Researcher: The target is a carboxymuconolactone decarboxylase family protein from an Ignavibacteria bacterium: MNFKHNTAEIKGISRLASAIASDDLIKVRHEIENCITTVNLEMIYEAILQSYLFCGFPAVIETLRIFNELSGGYFKEKEKFDPDNFEARGIKNCRSIYKSNFDKLISNMERFSPDIKQWMIIEGYGKVMGRSGLNLLEREFVNVAVLSTRYYENQLYSHLKGCINNGAGKEEIEEVLYSLKGIAKARNIEQACELLHSFKPK

The starting binder is a nanobody, numbered sequentially rather than by an antibody scheme: QVQLQESGGGLVQPGGSLRLSCIASGRTFDLYVMGWFRQVPGKERTFVSGIRLKSGEEYYVNSVKGRFTISRDRAKNTVYLQMNSLKPEDTAVYYCAAREPNRPWRYWGQGTQVTVSS

Here is the predicted structure of the unmutated complex.
Amino acid sequence: MNFKHNTAEIKGISRLASAIASDDLIKVRHEIENCITTVNLEMIYEAILQSYLFCGFPAVIETLRIFNELSGGYFKEKEKFDPDNFEARGIKNCRSIYKSNFDKLISNMERFSPDIKQWMIIEGYGKVMGRSGLNLLEREFVNVAVLSTRYYENQLYSHLKGCINNGAGKEEIEEVLYSLKGIAKARNIEQACELLHSFKPK
Amino acid sequence: QVQLQESGGGLVQPGGSLRLSCIASGRTFDLYVMGWFRQVPGKERTFVSGIRLKSGEEYYVNSVKGRFTISRDRAKNTVYLQMNSLKPEDTAVYYCAAREPNRPWRYWGQGTQVTVSS
Repeated sequence: MNFKHNTAEIKGISRLASAIASDDLIKVRHEIENCITTVNLEMIYEAILQSYLFCGFPAVIETLRIFNELSGGYFKEKEKFDPDNFEARGIKNCRSIYKSNFDKLISNMERFSPDIKQWMIIEGYGKVMGRSGLNLLEREFVNVAVLSTRYYENQLYSHLKGCINNGAGKEEIEEVLYSLKGIAKARNIEQACELLHSFKPK
Repeated sequence: QVQLQESGGGLVQPGGSLRLSCIASGRTFDLYVMGWFRQVPGKERTFVSGIRLKSGEEYYVNSVKGRFTISRDRAKNTVYLQMNSLKPEDTAVYYCAAREPNRPWRYWGQGTQVTVSS
């Protein structure tokens, strides 16, 4: 198992990410209340920040407001902002997630939009997913939780593969997916598990 | 380790006041925030108020803003919660809690009952 943190902490931040993606601040508050007595606060903070890639600034700003209140004012000392490193870091992270599919991904994104390709690499995989506090596998679980809630099958497929490519077993991923019951739609969780089970052995 | 001991709970009428105290002992120099949670039977423990021990910055849930005031006495390692304009909805067991930087709320007192009833 390649988790930096225990499975209970991963389920906690995954449920929170799903709540943010559901656009329901009552659920968000409930999941933060569950987390702030059991989960490392840096993990909570980083999961909230990363969620903006899918949920946008308004959802994340409101979530940070609740987290600030319930934690009694937690903040992480500002990480050094080094934009010159974001592209190299983004390529490395994206290659780790996509493996042999990396070149095809880049080619497709370039054909669709050179701008979105650049932003995904520099901002998504470089600036955000390269931050300290969560490792790449843990960050993939946050992405899987969001994408199971706002169900975009192609992106979910890629990030489920990303979990496997970064050392998670199908059983571990399935356990996290089932932990989203009561937040993500039951239909979405079933489809995500079905998608996961369609992966061929390496 | 850190030990927390609450006092000051009791029975009051609506509109009344109580002052809770929490004394921290043990390895207290690592503590970053102290505060109060409350729990109604059958429900989860929820945050009420917190104070950063060094800066004195105060935090409150919306339902108690303007009615409750948290304060600290650094020399005595003690945190106070002044509860004014009490409502029946404030009835709960109040727990003192503390946390270190980057750590969850890990240190807990045994709780003190507050009952607001006419």

Where does it sit?

Modeller: Across two stretches of helix and loop on the target, Ile36 to Glu42 and Asn68 to Phe75. The structures and binding outcomes are all predictions, with no measurements behind them.

Researcher: If arginine 52 to lysine in CDR2 and proline 104 to phenylalanine in CDR3 go into the binder, is the complex more or less stable?

Modeller: Less stable, as predicted. Arg52 hydrogen-bonds to the target's Gly73 backbone, and Pro104 lies against target residues Thr37 to Val39. The mutant has no reliable pose; phenylalanine may be too bulky, but either substitution could be responsible.

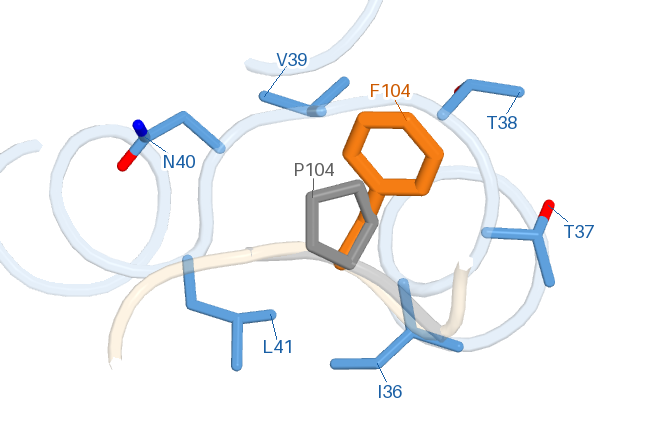
Proline 104 to phenylalanine by target Ile36 to Leu41, with the old side chain gray, the new orange and the target blue. These views use one predicted model apiece and draw its polar contacts as dashes; a bond that most other predictions lack is treated as absent in the text.

Researcher: Where does asparagine 102 to phenylalanine with tryptophan 105 to isoleucine, both in CDR3, stand against the working design, still our starting sequence?

Modeller: Far behind in predicted binding. Asn102 hydrogen-bonds to target Leu41, Glu42 and Tyr74, while Trp105 rests on Ile36 and Ser71 and bonds to the Leu70 backbone. The mutant cannot be placed confidently, perhaps because neither new side chain can hydrogen-bond.

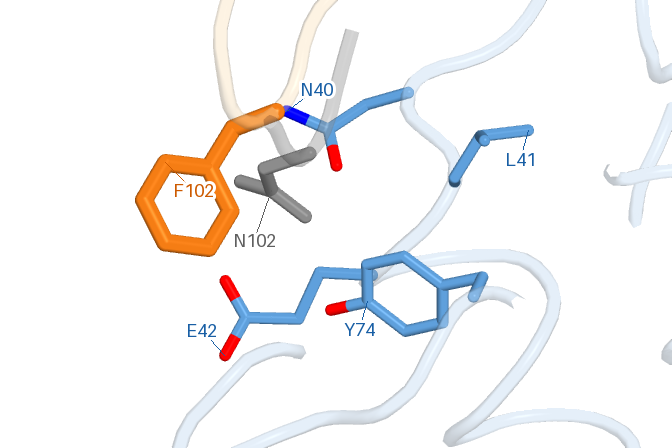
Asparagine 102 to phenylalanine by target Leu41, Glu42 and Tyr74.

Researcher: Does tyrosine 32 to glycine in CDR1, with tryptophan 105 to arginine, count as a gain of binding?

Modeller: No, a large loss is predicted, with no dependable pose. Tyr32 only grazes target Phe75, so I suspect the exchange of a ring for a charge beside the target's hydrophobic Ile36, though glycine could also loosen CDR1.

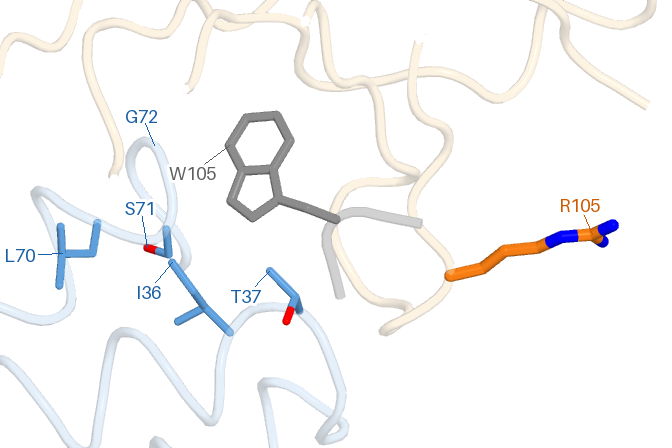
Tryptophan 105 to arginine, laid onto the earlier pose, by target Ile36, Leu70 and Ser71.

Researcher: Do arginine 52 to glycine and tyrosine 59 to glycine, both in CDR2, leave binding unchanged?

Modeller: No, predicted binding falls sharply. Tyr59 covers target Asn68, Gly72 and Gly73, and Arg52 lies on Gly73 and Phe75. The new pose is uncertain, but losing both side chains probably strips CDR2 of its hold.

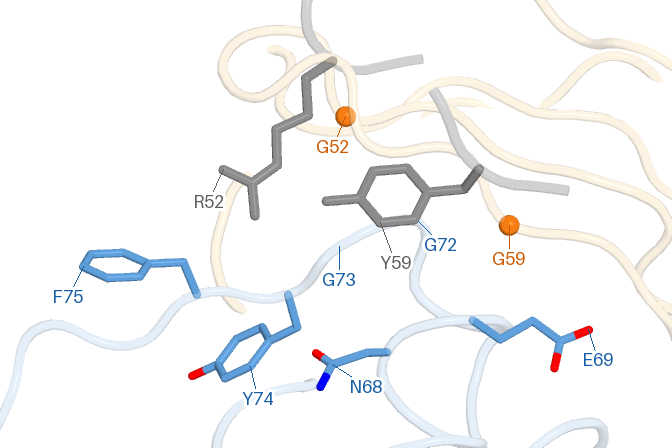
Arginine 52 and tyrosine 59 to glycine by target Asn68, Gly72, Gly73 and Phe75.

Researcher: How do arginine 52 to serine and, in CDR3, arginine 99 to leucine alter recognition?

Modeller: Modelled recognition worsens greatly, and no clear pose emerges. Arg99 leans on target Leu41 and hydrogen-bonds to the Ser71 backbone. Leucine keeps a nonpolar surface but cannot supply that bond, which may matter.

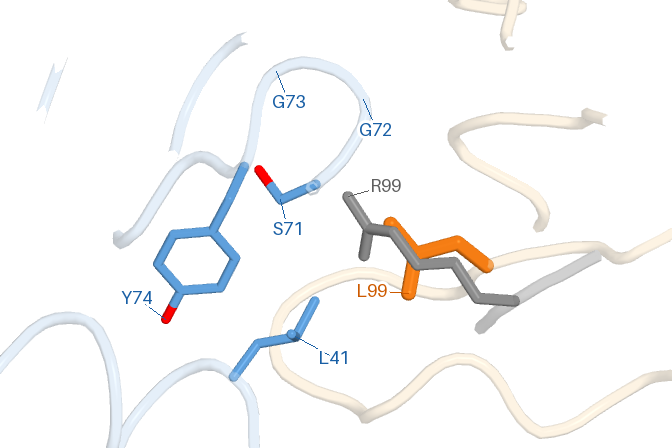
Arginine 99 to leucine by target Leu41 and Ser71.

Researcher: With arginine 52 to serine and proline 104 to alanine, is the complex more or less stable?

Modeller: About equally stable in the prediction, so the working design stays. Ser52 makes no lasting contact, and Ala104 keeps target Thr37 and Thr38 but loses Val39. Binder Arg103 gains a hydrogen bond to target Asn40, while Asn102 trades its Glu42 bond for packing. Arg52 looks dispensable, pointing to Leu99 for the previous loss.

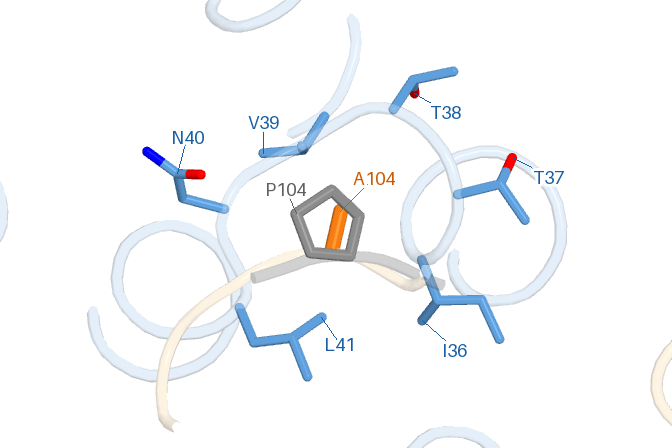
Proline 104 to alanine by target Thr37, Thr38 and Val39.

Researcher: Where does tyrosine 59 to isoleucine with arginine 99 to glutamine stand?

Modeller: Far behind the working design in computed binding, with an unresolved pose. Isoleucine lacks a flat ring to lay over the target's glycines, and glutamine may be too short to reach its Ser71. Their effects cannot be separated.

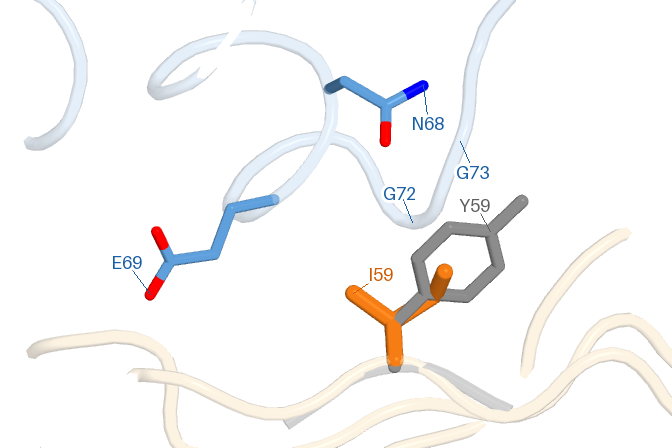
Tyrosine 59 to isoleucine by target Asn68, Gly72 and Gly73.

Researcher: Is arginine 99 to phenylalanine with arginine 103 to phenylalanine, also in CDR3, a gain-of-binding mutant?

Modeller: No, it is predicted to lose heavily. Arg103 only brushes target Leu41, so the missing hydrogen bond from Arg99 is the likelier cause, though no trustworthy pose confirms it.

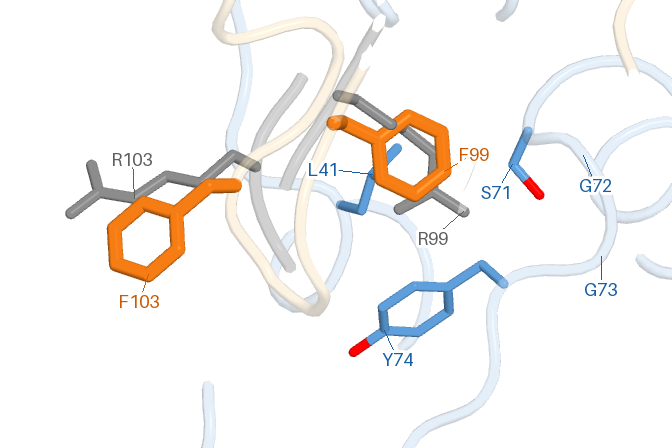
Arginines 99 and 103 to phenylalanine by target Leu41 and Ser71.

Researcher: Do arginine 52 to histidine and tryptophan 105 to tyrosine leave binding unchanged?

Modeller: No, predicted binding rises greatly, and this becomes the working design. Tyr105 keeps tryptophan's contacts and adds a hydrogen bond to the target's Ser71 backbone. His52 gives up arginine's bond and only skims target Gly72 and Gly73. The tyrosine hydroxyl is a plausible reason, though the substitutions come together.

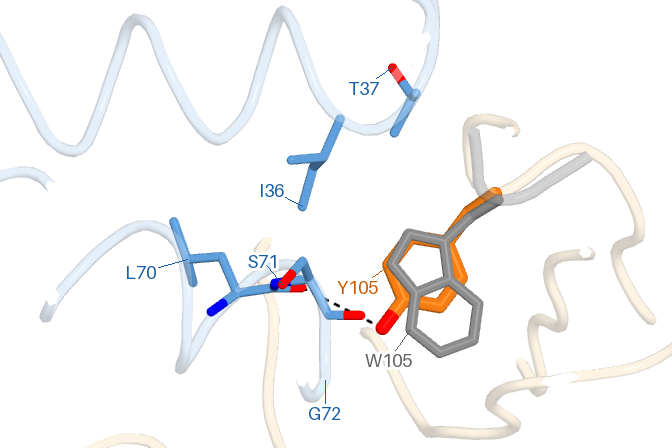
Tryptophan 105 to tyrosine by target Ile36, Leu70 and Ser71.

Researcher: How do tyrosine 59 to phenylalanine and, in CDR3, arginine 106 to asparagine alter recognition?

Modeller: Predicted recognition improves, and both join the working design. Phe59 keeps tyrosine's packing and adds target Glu69, suggesting the hydroxyl is unnecessary. Arg106 has no regular partner, and Asn106 just grazes target Thr37. Either substitution could contribute.

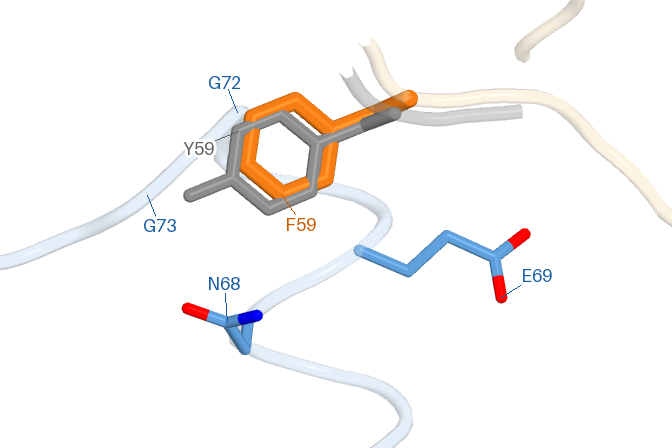
Tyrosine 59 to phenylalanine by target Asn68, Glu69, Gly72 and Gly73.

Researcher: If arginine 103 to glycine and tyrosine 105 to tryptophan go in, what happens to stability?

Modeller: The modelled complex is far less stable. Position 103 stays marginal, but Trp105 lacks the hydrogen bond to target Ser71. Binder framework residues Glu44 and Phe47 lose bonds to target His30 and Glu33, and Phe59 leaves Glu69. This supports tyrosine at 105, although glycine may also slacken the loop.

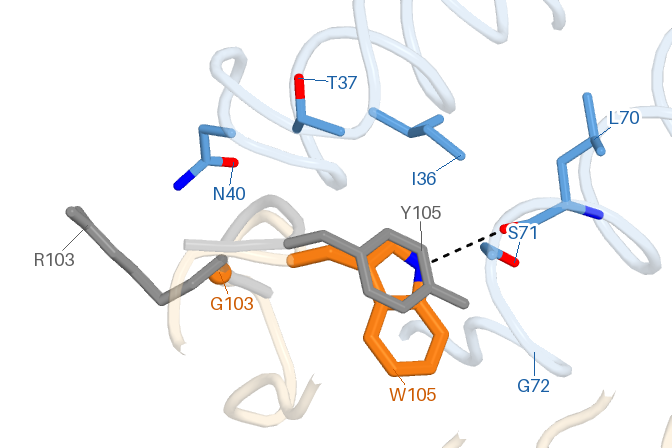
Tyrosine 105 to tryptophan and arginine 103 to glycine by target Ile36, Asn40 and Ser71.

Researcher: Where does phenylalanine 59 to tyrosine with proline 104 to alanine stand?

Modeller: Far behind the working design, by prediction. Tyr59 loses target Asn68, Ala104 loses Val39, and hydrogen bonds to target His30 and Glu42 disappear. Both residues appear in the earlier neutral mutant, so the contacts do not fully explain so large a drop.

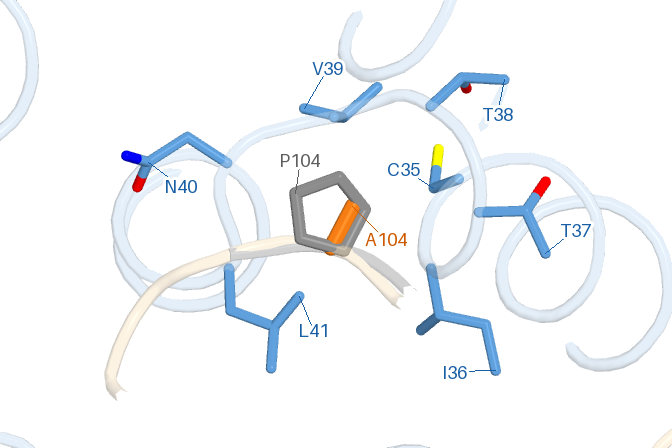
Proline 104 to alanine by target Cys35 to Leu41.

Researcher: Should arginine 99 to proline with arginine 103 to isoleucine be considered a gain?

Modeller: No, expected binding drops steeply, leaving no credible pose. Arg103 is peripheral, but Arg99 here bonds to the backbones of target Ser71 and Gly73. Proline cannot do that and may distort CDR3.

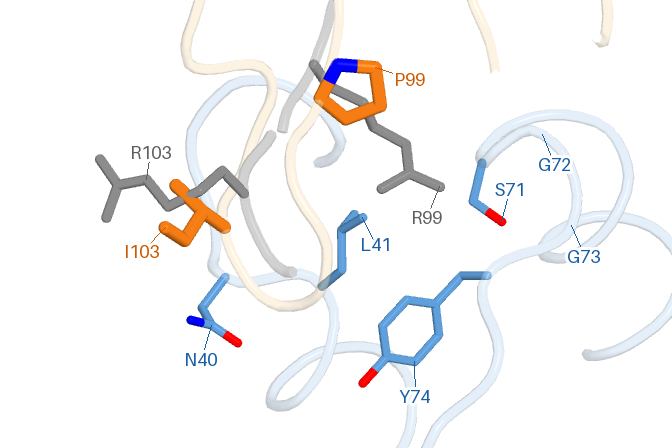
Arginine 99 to proline and arginine 103 to isoleucine by target Leu41, Ser71 and Gly73.

Researcher: Do proline 101 to arginine and arginine 103 to serine, both in CDR3, leave binding unchanged?

Modeller: No, predicted binding goes up, and the working design takes both. Pro101 has no consistent contact, whereas Arg101 lightly touches target Leu41, Tyr74, Phe75 and Glu77; position 103 remains peripheral. Attraction to Glu77 might help, but hydrogen bonds to target Gly73 and Glu42 are lost, so the contacts leave the gain unexplained.

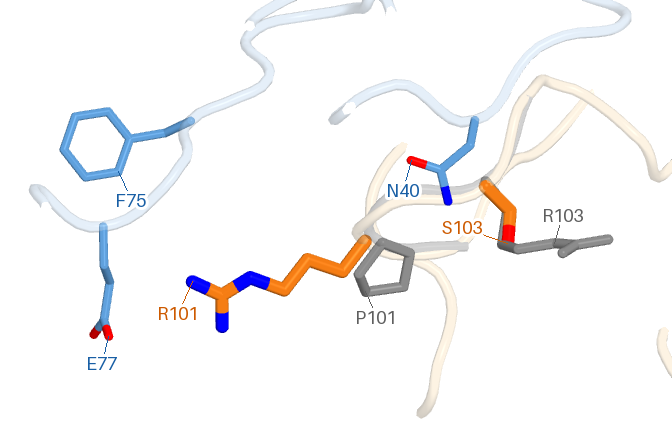
Proline 101 to arginine and arginine 103 to serine by target Asn40, Phe75 and Glu77.

Researcher: How do histidine 52 to asparagine and tyrosine 105 to valine alter recognition?

Modeller: It worsens in the prediction. Asn52 swaps packing on target Gly73 for a bond to the Gly72 backbone. Val105 keeps the backbone bond to target Ile36 and meets Thr37, but loses the ring's packing and its bonds to Leu70 and Ser71. New CDR3 bonds to target Phe75 and Asn40 apparently do not compensate.

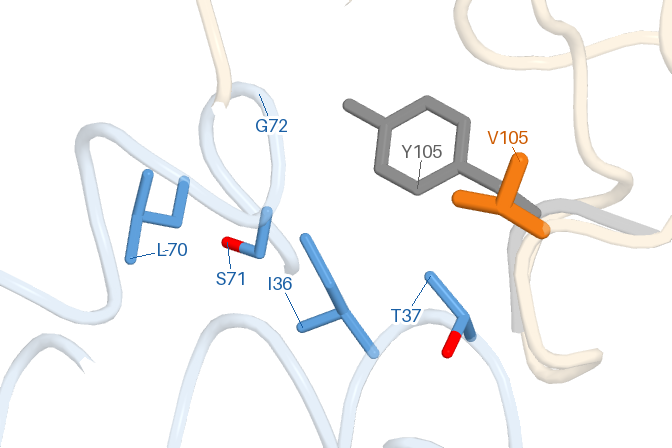
Tyrosine 105 to valine by target Ile36, Thr37, Leu70 and Ser71.

Researcher: With valine 33 to threonine in CDR1 and asparagine 102 to threonine, is the complex more or less stable?

Modeller: Much less stable, as computed. Thr33 stays against target Gly72 and adds a hydrogen bond there, and binder Arg101 gains one to Phe75. Thr102 keeps the backbone bond to target Leu41 but loses the bond to Tyr74. That loss, or the cost of burying a hydroxyl at 33, may outweigh the additions.

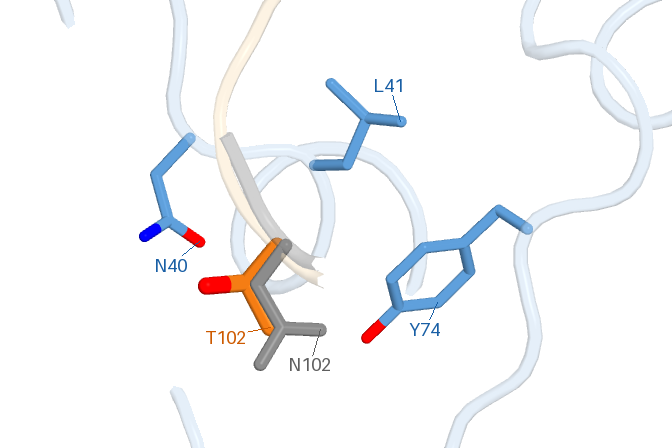
Asparagine 102 to threonine by target Asn40, Leu41 and Tyr74.

Researcher: Where does arginine 99 to leucine with serine 103 to isoleucine stand?

Modeller: Far behind in predicted binding, without a reliable pose. Ser103 hardly reaches target Leu41, so losing Arg99's bond to target Ser71 is again the likelier explanation.

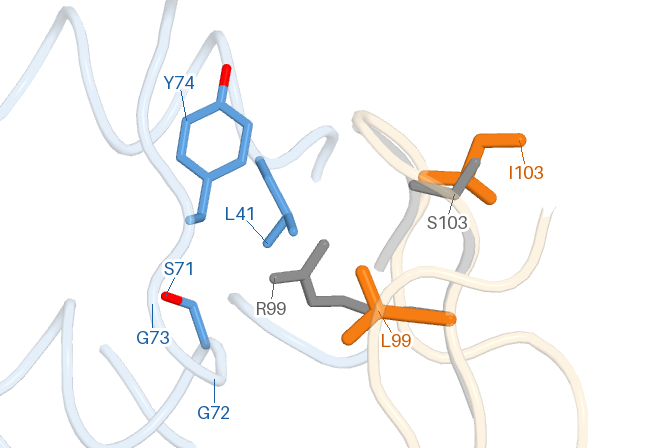
Arginine 99 to leucine and serine 103 to isoleucine by target Leu41 and Ser71.

Researcher: Which design is best overall?

Modeller: The one carrying His52, Phe59, Arg101, Ser103, Tyr105 and Asn106, predicted to bind far better than the start, with a confidently modelled interface: QVQLQESGGGLVQPGGSLRLSCIASGRTFDLYVMGWFRQVPGKERTFVSGIHLKSGEEFYVNSVKGRFTISRDRAKNTVYLQMNSLKPEDTAVYYCAARERNSPYNYWGQGTQVTVSS

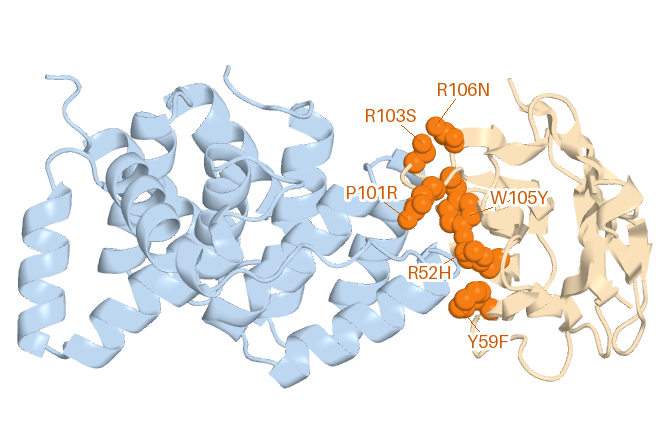
The final complex, with the target pale blue, the binder pale orange and side chains that differ from the start as orange spheres.

Researcher: What does this target want from a binder?

Modeller: The predictions favor hydrogen bonds to its exposed backbone, supported by close packing. In CDR3, that means tyrosine at 105, resting on target Ile36 and bonding to Leu70 and Ser71; arginine at 99, spanning target Leu41 and Ser71; asparagine at 102, reaching target Tyr74; and compact proline at 104, along target Thr37 to Val39. They also favor a flat phenylalanine at 59 and nonpolar valine at 33 over the target's glycine loop, while framework Phe37, Phe47 and Trp108 add packing.

Binder positions 52 and 103 look more adaptable. The predictions discourage replacing Arg99 or Asn102, removing the rings at 59 or 105, and adding bulk at 104, though each lesson rests on paired substitutions. An extra hydrogen bond does not guarantee better predicted binding.